# Fitting a minibinder to a Planctomycetales stress protein

A proline in a surface loop is the landmark of this site, with helices and strands nearby. The target is a stress protein from Planctomycetales, possibly a single domain of it, and the binder is an 87-residue minibinder. Nothing here comes from an assay: all structures and effects on binding are model predictions.

Target sequence: MAVQHMVWIRFKPEVSPERIRDHLDNLRSVRDRVPGVVELVIGENFTDRADGYTHGMIVTFNDRASLESYLPHPEHVKAAGPLRDDAQLMAMDIEH

Starting binder: GFSEEEKKRVREEAKENYKLLKKGDIDKVIEAILGKNKSERAVRLVRAYLEYIKEENDEEFFLMQYEKAKDYLKDKDQDEFARDFFI

Computed backbone of the complex, before any changes:
């Protein structure tokens, strides 16, 4: 069953637009560096229903095992660590 | 955060644990990071992470990640650590 790993991102107010773009580019590059990522989309929230979260990311995997391999993968952790320093994160995982 | 003295102590601990990691003593490294009352999810994720790091031969990266993990665990339980550090 396919897995959607969904992340809500709320950048801190002091984080510049340039640094935000750098985070987004870095996260997009994870797709090519971590085996098992089928698709990765990330973008700016354009509605007012996300309780102040500014960006969203969806990472698609073929199965739970691929998600479980992605989470501890150094290329993912290298991107997620600095992101967590600059943003509040929330995640949800679903199967379909 | 760590004080400068705490950072120095944690860095030396990390260097010692890097030697253990390279020797294949992964369970000892997990114990050093998580302690004795380990959550199953935290152990699984940390083990997988350490297996990747062992193969990369990047001591500086390990030292940095060891310090970050220990700093996180000062204020968070292991389920919160597993959720947030590997989000």
């Amino acid at each position: 069953m396919a897995v959607q790993h969904m992340v809500w991102i709320r950048f801190k107010p002091e984080v510049s637009p340039e640094r935000i773009r750098d985070h987004l580019d870095n996260l997009r590059s994870v797709r090519d560096r971590v085996p098992g990522v089928v698709e990765l989309v990330i973008g700016e929230n354009f509605t007012d229903r996300a309780d102040g979260y500014t960006h969203g990311m969806i990472v698609t995997f073929n199965d739970r095992a691929s998600l479980e391999s992605y989470l501890p993968h150094p290329e993912h952790v290298k991107a997620a660590g600095p992101l967590r320093d600059d943003a509040q994160l929330m995640a949800m995982d679903i199967e379909h | 955060g760590f004080s400068e003295e705490e950072k120095k102590r944690v860095r030396e601990e990390a260097k010692e644990n890097y030697k253990l990691l390279k020797k294949g003593d992964i369970d000892k490294v997990i114990e050093a990071i998580l302690g004795k009352n380990k959550s199953e999810r935290a152990v699984r994720l940390v083990r997988a992470y350490l297996e990747y790091i062992k193969e990369e031969n990047d001591e500086e990266f390990f030292l940095m990640q060891y310090e970050k993990a220990k700093d996180y665990l000062k204020d968070k339980d292991q389920d919160e650590f597993a959720r947030d550090f590997f989000i």

That proline is the target's Pro72. At the start, the binder's Leu45, Ala48, Tyr49, Tyr52 and Phe86 rest against it, while its Ile87 reaches the target's strands. Each candidate makes one change to the binder and is compared with the reference, the best design so far.

## Binder helices 1 and 3

Q: True or false: p.Ala14Gly is predicted to weaken binding.

A: False; predicted binding barely shifts. Neither residue makes steady contact with the target from helix 1, which seems to tolerate the more flexible glycine. Ala14 stays.

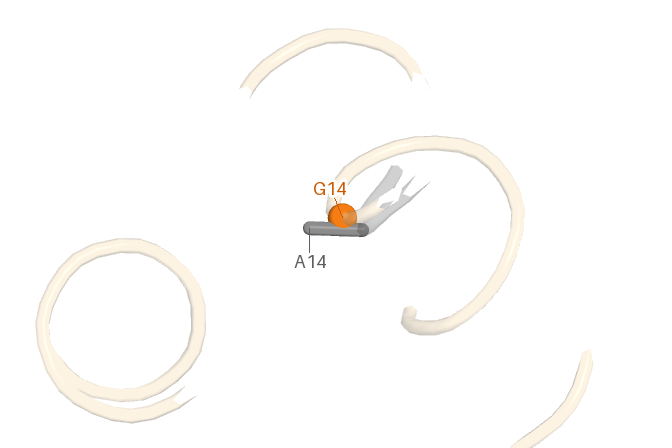
The site of p.Ala14Gly, with no target residue near enough to draw; close-ups show the old side chain in gray, the new in orange and target residues in blue. Each close-up shows one of several predicted models, with close polar atoms joined by dashes; some don't hold up in repeat predictions, and the text doesn't count them.

Q: Does p.Ile53Val give a better or a worse binder?

A: A better one, the model predicts. Ile53 in helix 3 has no steady target contact, whereas valine grazes the target's Pro74. The binder's Tyr52 gains a hydrogen bond to the target's Ser69 backbone, and its Phe61 and Gln65 settle against target Pro74 and Val77 respectively. The smaller side chain may let its neighbors seat more closely. Val53 joins the reference.

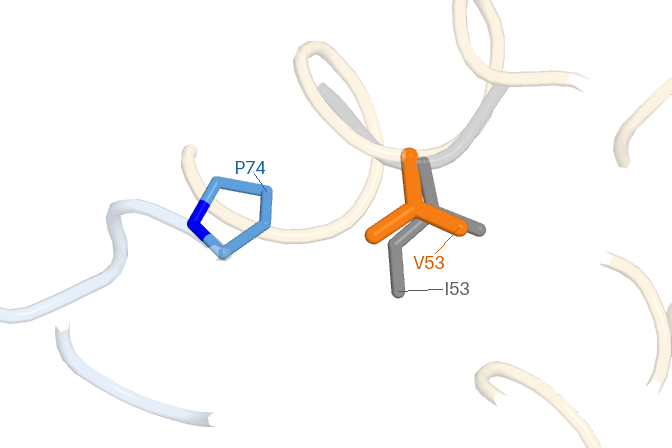
p.Ile53Val beside target Pro74.

Q: Would p.Tyr49Gln bind any differently from the reference?

A: Yes, more weakly, by prediction. Tyr49 in helix 3 covers the target's Pro72 and Val77. Glutamine keeps Pro72 and hydrogen-bonds to its backbone, but loses Val77. Elsewhere, salt bridges form while some packing and a backbone hydrogen bond disappear. A polar amide probably suits this nonpolar patch poorly, and Tyr49 stays.

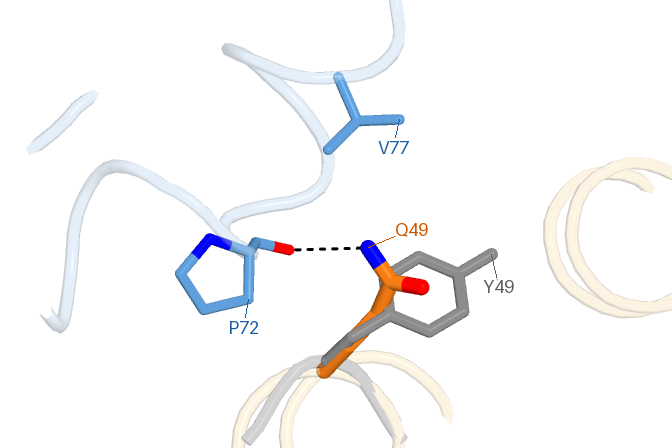
p.Tyr49Gln with target Pro72 and Val77.

Q: If p.Tyr18Phe is made, is the binder stronger or weaker?

A: Neither; predicted binding is comparable. With or without its hydroxyl, this helix 1 ring has no steady target contact. The binder's Leu45 slips off target Leu71 at no evident cost. The reference is unchanged.

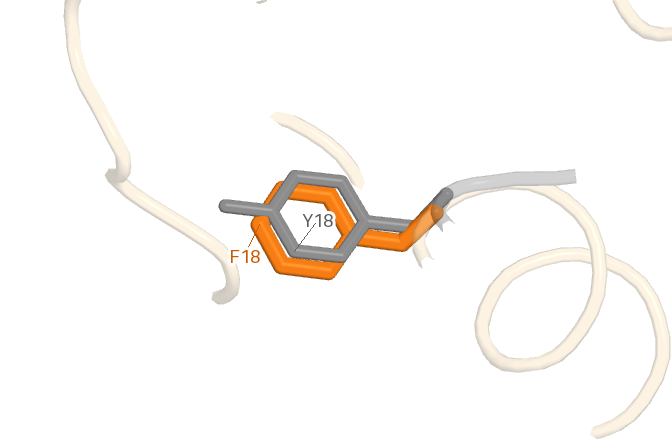
p.Tyr18Phe, with no target residue close enough to show.

## Helix 5 and the target's proline patch

Q: True or false: p.Asp84Asn makes a weaker binder.

A: True, in the model. Both residues only brush the target's Arg84 from helix 5. Elsewhere, binder Tyr52 loses its bond to target Ser69, and binder Phe61 leaves target Pro74. Removing a negative charge near an arginine may matter, though the local contacts do not settle it. Asp84 stays.

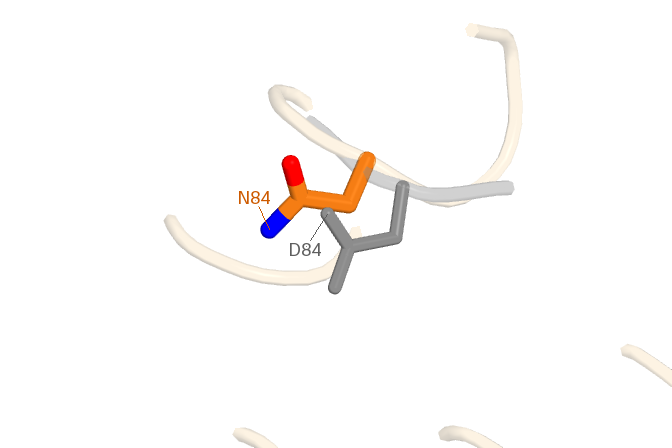
p.Asp84Asn, with no target residue in drawing range.

Q: Could you assess whether p.Phe86His makes a better or a worse binder?

A: A far worse one, by prediction. Phe86 in helix 5 nestles against the target's Leu71, Pro72 and Val77; with histidine, the model finds no reliable bound arrangement. A smaller, polar ring is probably a poor match for these hydrophobic side chains. Phe86 stays.

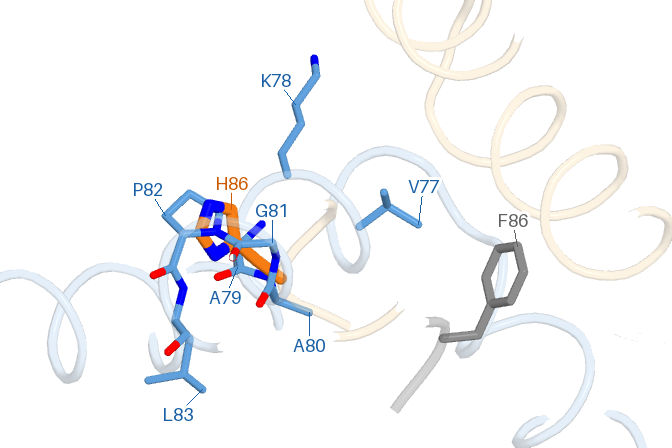
p.Phe86His overlaid on the reference pose, with target residues Val77 to Leu83.

Q: Would p.Glu56Asp alter binding?

A: No, essentially no difference is predicted. Glu56, in the loop after helix 3, leans on the target's Pro74. The shorter aspartate keeps the charge but has no steady contact, so that touch appears dispensable. Glu56 stays.

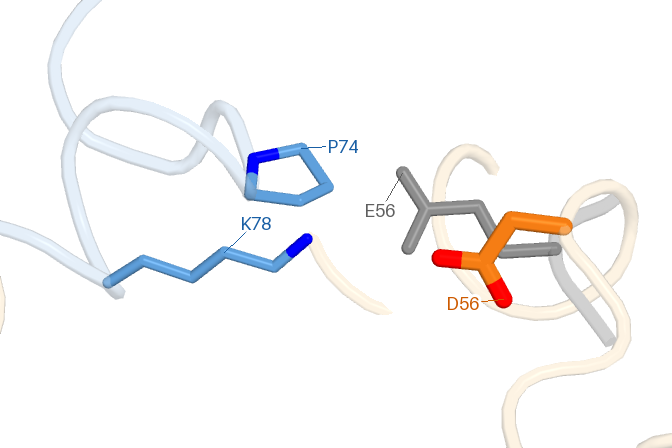
p.Glu56Asp near target Pro74 and Lys78.

Q: With p.Phe86Leu, would you call the binder stronger or weaker?

A: Far weaker, the model suggests. The ring's contacts with target Leu71, Pro72 and Val77 give way to an uncertain placement of the binder. Leucine is hydrophobic too, so phenylalanine's size and flat shape probably matter as well. The change is dropped.

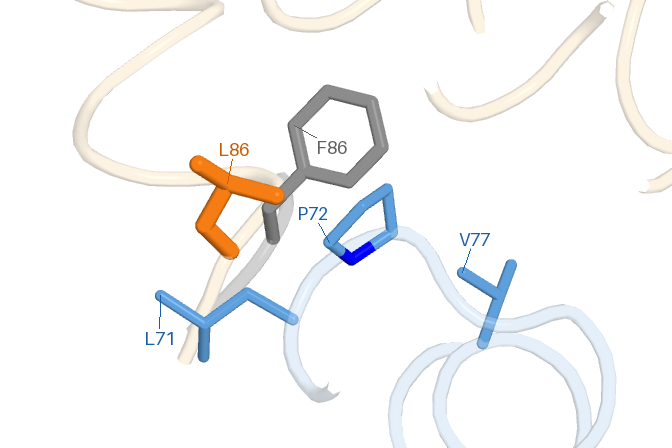
p.Phe86Leu with target Leu71, Pro72 and Val77.

Q: True or false: p.Tyr49Val weakens binding.

A: False; it is predicted to stay much the same. Valine keeps the target's Pro72 but gives up Val77, and binder Leu45, Tyr52 and Glu56 each shed a contact. Since glutamine also lost Val77, its penalty more likely reflects polarity than reach. Tyr49 stays.

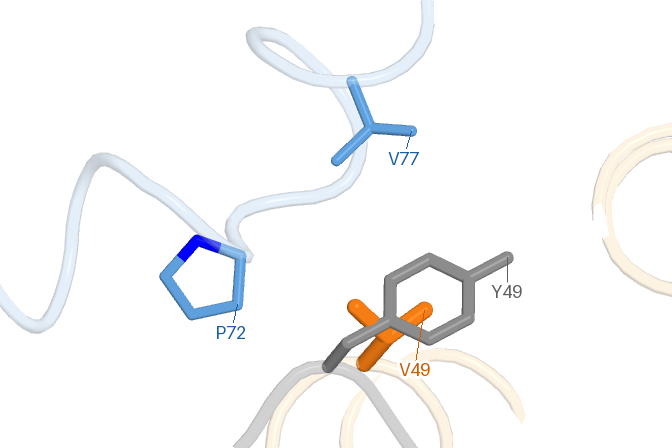
p.Tyr49Val beside target Pro72 and Val77.

Q: Does p.Glu56Ile make this a better or a worse binder?

A: A far worse one, as modelled. Glutamate touches the target's Pro74, but isoleucine leaves no dependable pose. Aspartate gave up that contact harmlessly, so the cause may be the lost charge or a branched hydrophobe in this loop. Glu56 stays.

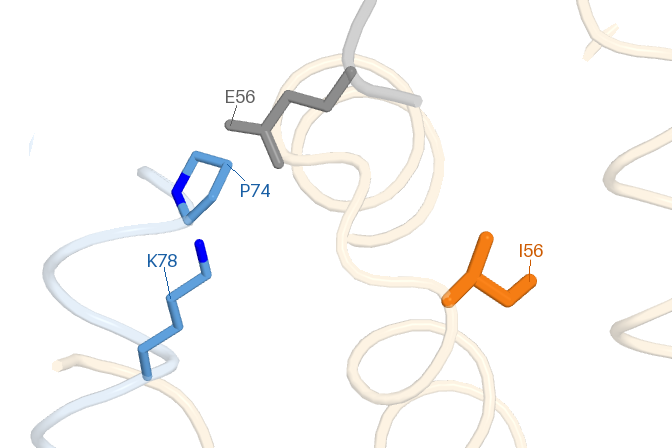
p.Glu56Ile overlaid on the reference pose, near target Pro74 and Lys78.

## Helices 3 and 4 and the target's strands

Q: Would p.Met64Leu bind any differently from the reference?

A: Yes, it is predicted to bind more strongly. Neither residue steadily touches the target from helix 4, so contacts do not explain the gain. The less flexible leucine may steady the binder's fold. Leu64 is carried forward.

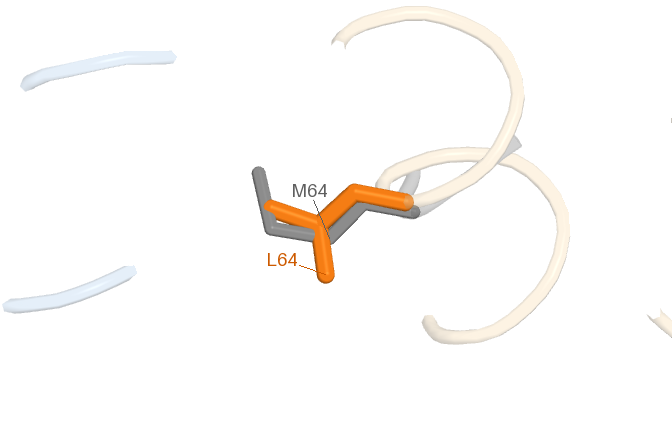
p.Met64Leu, with no target residue near enough to appear.

Q: If p.Ile87Lys is made, is the result stronger or weaker?

A: Far weaker, by prediction. The binder's C-terminal Ile87 lies against the target's Leu89 and Ala91, with backbone hydrogen bonds to target His5 and His76. Lysine keeps the packing and the His76 bond, and trades His5 for the Leu89 backbone. With so much retained, the likely problem is a charge on a hydrophobic strand. Ile87 stays.

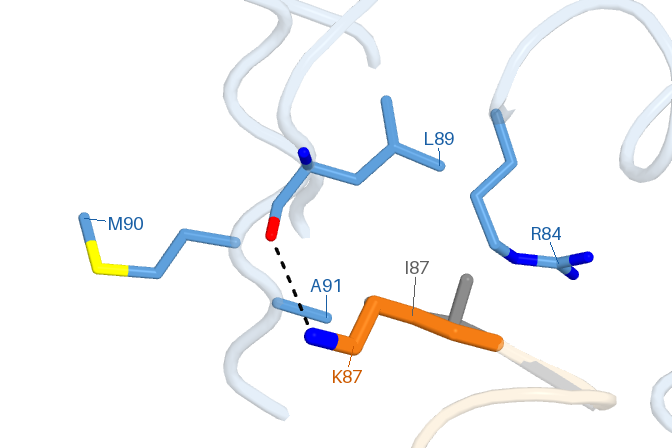
p.Ile87Lys with target Arg84, Leu89, Met90 and Ala91.

Q: True or false: p.Lys54Ile makes a weaker binder.

A: True, and the predicted drop is large. Lys54 in helix 3 has no steady target contact, yet with isoleucine the model cannot place the binder confidently. No lost contact accounts for this; the binder's own structure may be disturbed. Lys54 stays.

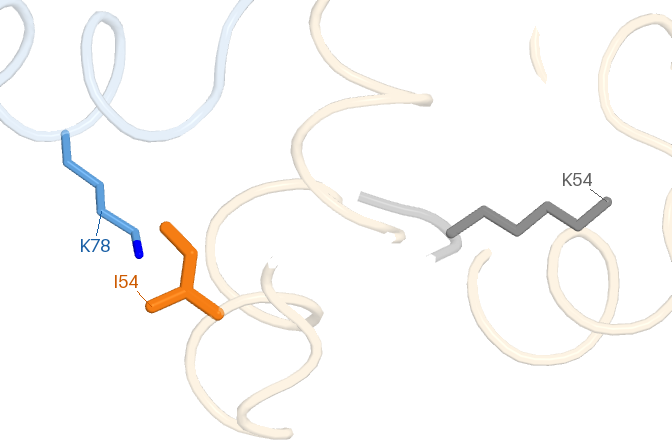
p.Lys54Ile overlaid on the reference pose, near target Lys78.

Q: Could you judge whether p.Tyr49Phe gives a better or a worse binder?

A: A better one, the model predicts. Phenylalanine covers the target's Pro72 and Val77 just as tyrosine does. Removing the hydroxyl plausibly spares a polar group from a greasy patch while keeping the ring, consistent with the glutamine and valine candidates. Phe49 joins the reference.

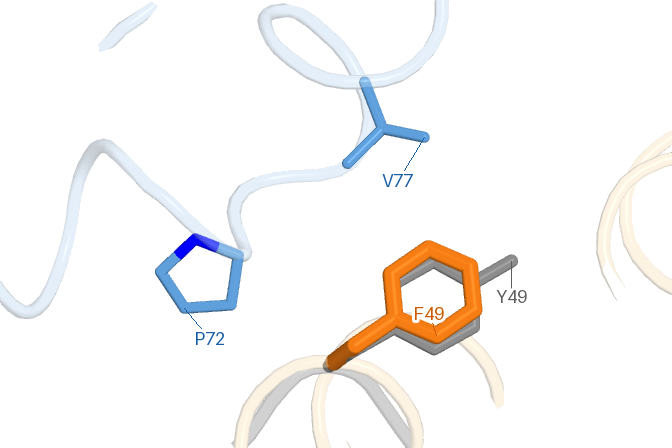
p.Tyr49Phe against target Pro72 and Val77.

Q: Would p.Ile87Arg change how the binder holds the target?

A: Yes, a weaker hold is predicted. In the current reference, Ile87 packs against target Leu89, Met90 and Ala91, and its backbone bonds to target His5. Arginine exchanges all this for a backbone bond to target His76. Elsewhere, binder Asp58 pairs with target Lys78, while binder Glu56 nears the like-charged target Glu75. As with lysine, a long cation seems ill suited here. Ile87 stays.

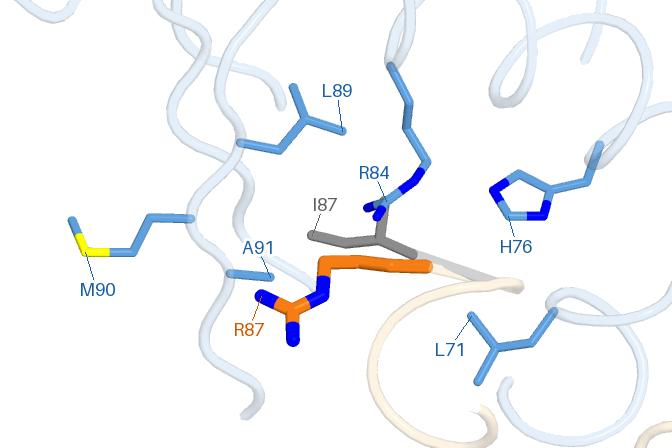
p.Ile87Arg among target Leu71, His76, Arg84, Leu89, Met90 and Ala91.

## Helix 3 across the target's loop

Q: With p.Tyr52Asn, is the binder stronger or weaker?

A: Weaker, in the model. Tyr52 spans the target's Pro72, His73 and Pro74 and hydrogen-bonds to the Ser69 backbone. Asparagine retains only Pro74, which binder Val53 now also leans on, and binder Glu56 approaches target Glu75. The small amide probably cannot replace the ring's broad coverage. Tyr52 stays.

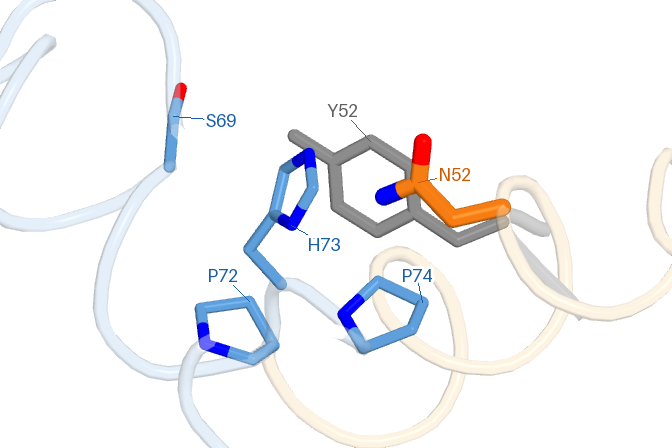
p.Tyr52Asn with target Ser69, Pro72, His73 and Pro74.

Q: True or false: p.Leu45Gln weakens binding.

A: True, by prediction. Leu45 sits against the target's Pro72, which glutamine only skims. Binder Ile87 also loses target His5, Leu89 and Met90, while binder Glu56 pairs with target Lys78 but nears target Glu75. A polar residue here may loosen the wider fit. Leu45 stays.

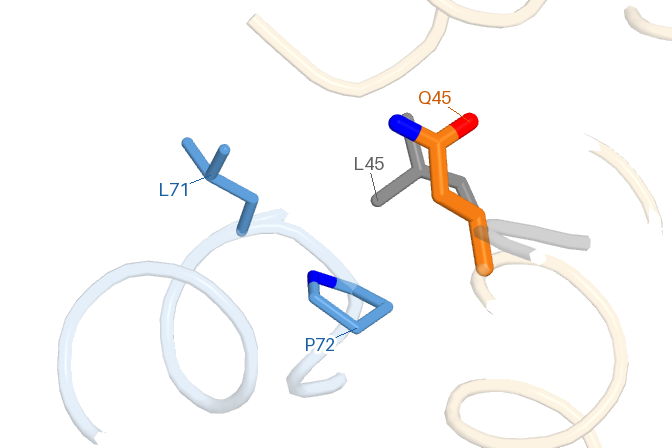
p.Leu45Gln beside target Leu71 and Pro72.

## What the target wants

The best design carries p.Ile53Val + p.Met64Leu + p.Tyr49Phe. It is predicted to bind far better than the start, with a confidently modelled interface.

Final binder: GFSEEEKKRVREEAKENYKLLKKGDIDKVIEAILGKNKSERAVRLVRAFLEYVKEENDEEFFLLQYEKAKDYLKDKDQDEFARDFFI

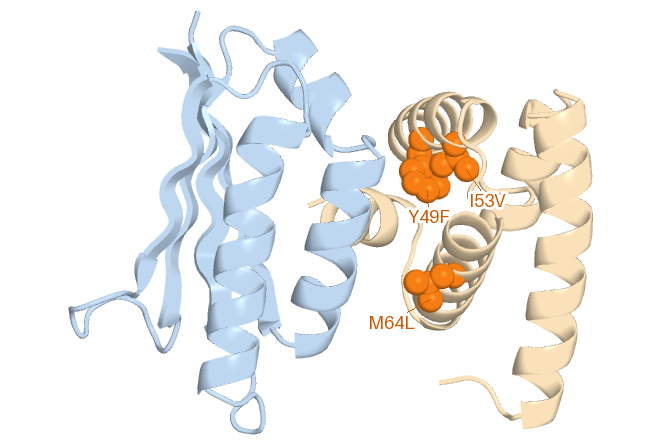
The final complex, with the target pale blue, the binder pale orange and side chains that differ from the start as orange spheres.

The predictions favor a hydrophobic cover over the target's Leu71, Pro72, Pro74 and Val77. On the binder, that means phenylalanine at 86 and 49, tyrosine at 52 and leucine at 45, with Ile87 on the target's strand. Val53 and Leu64 appear to help indirectly.

Around this core, binder Phe61 and Gln65 add packing, and binder Arg44 and Lys68 form salt bridges with target Glu68 and Asp85, though no candidate tests these positions. The predictions also favor keeping Lys54, Asp84 and an acidic residue at 56 in the binder.

They disfavor polar amides at binder positions 45, 49 and 52, histidine or leucine at 86, positive side chains at 87, and isoleucine at 54 or 56.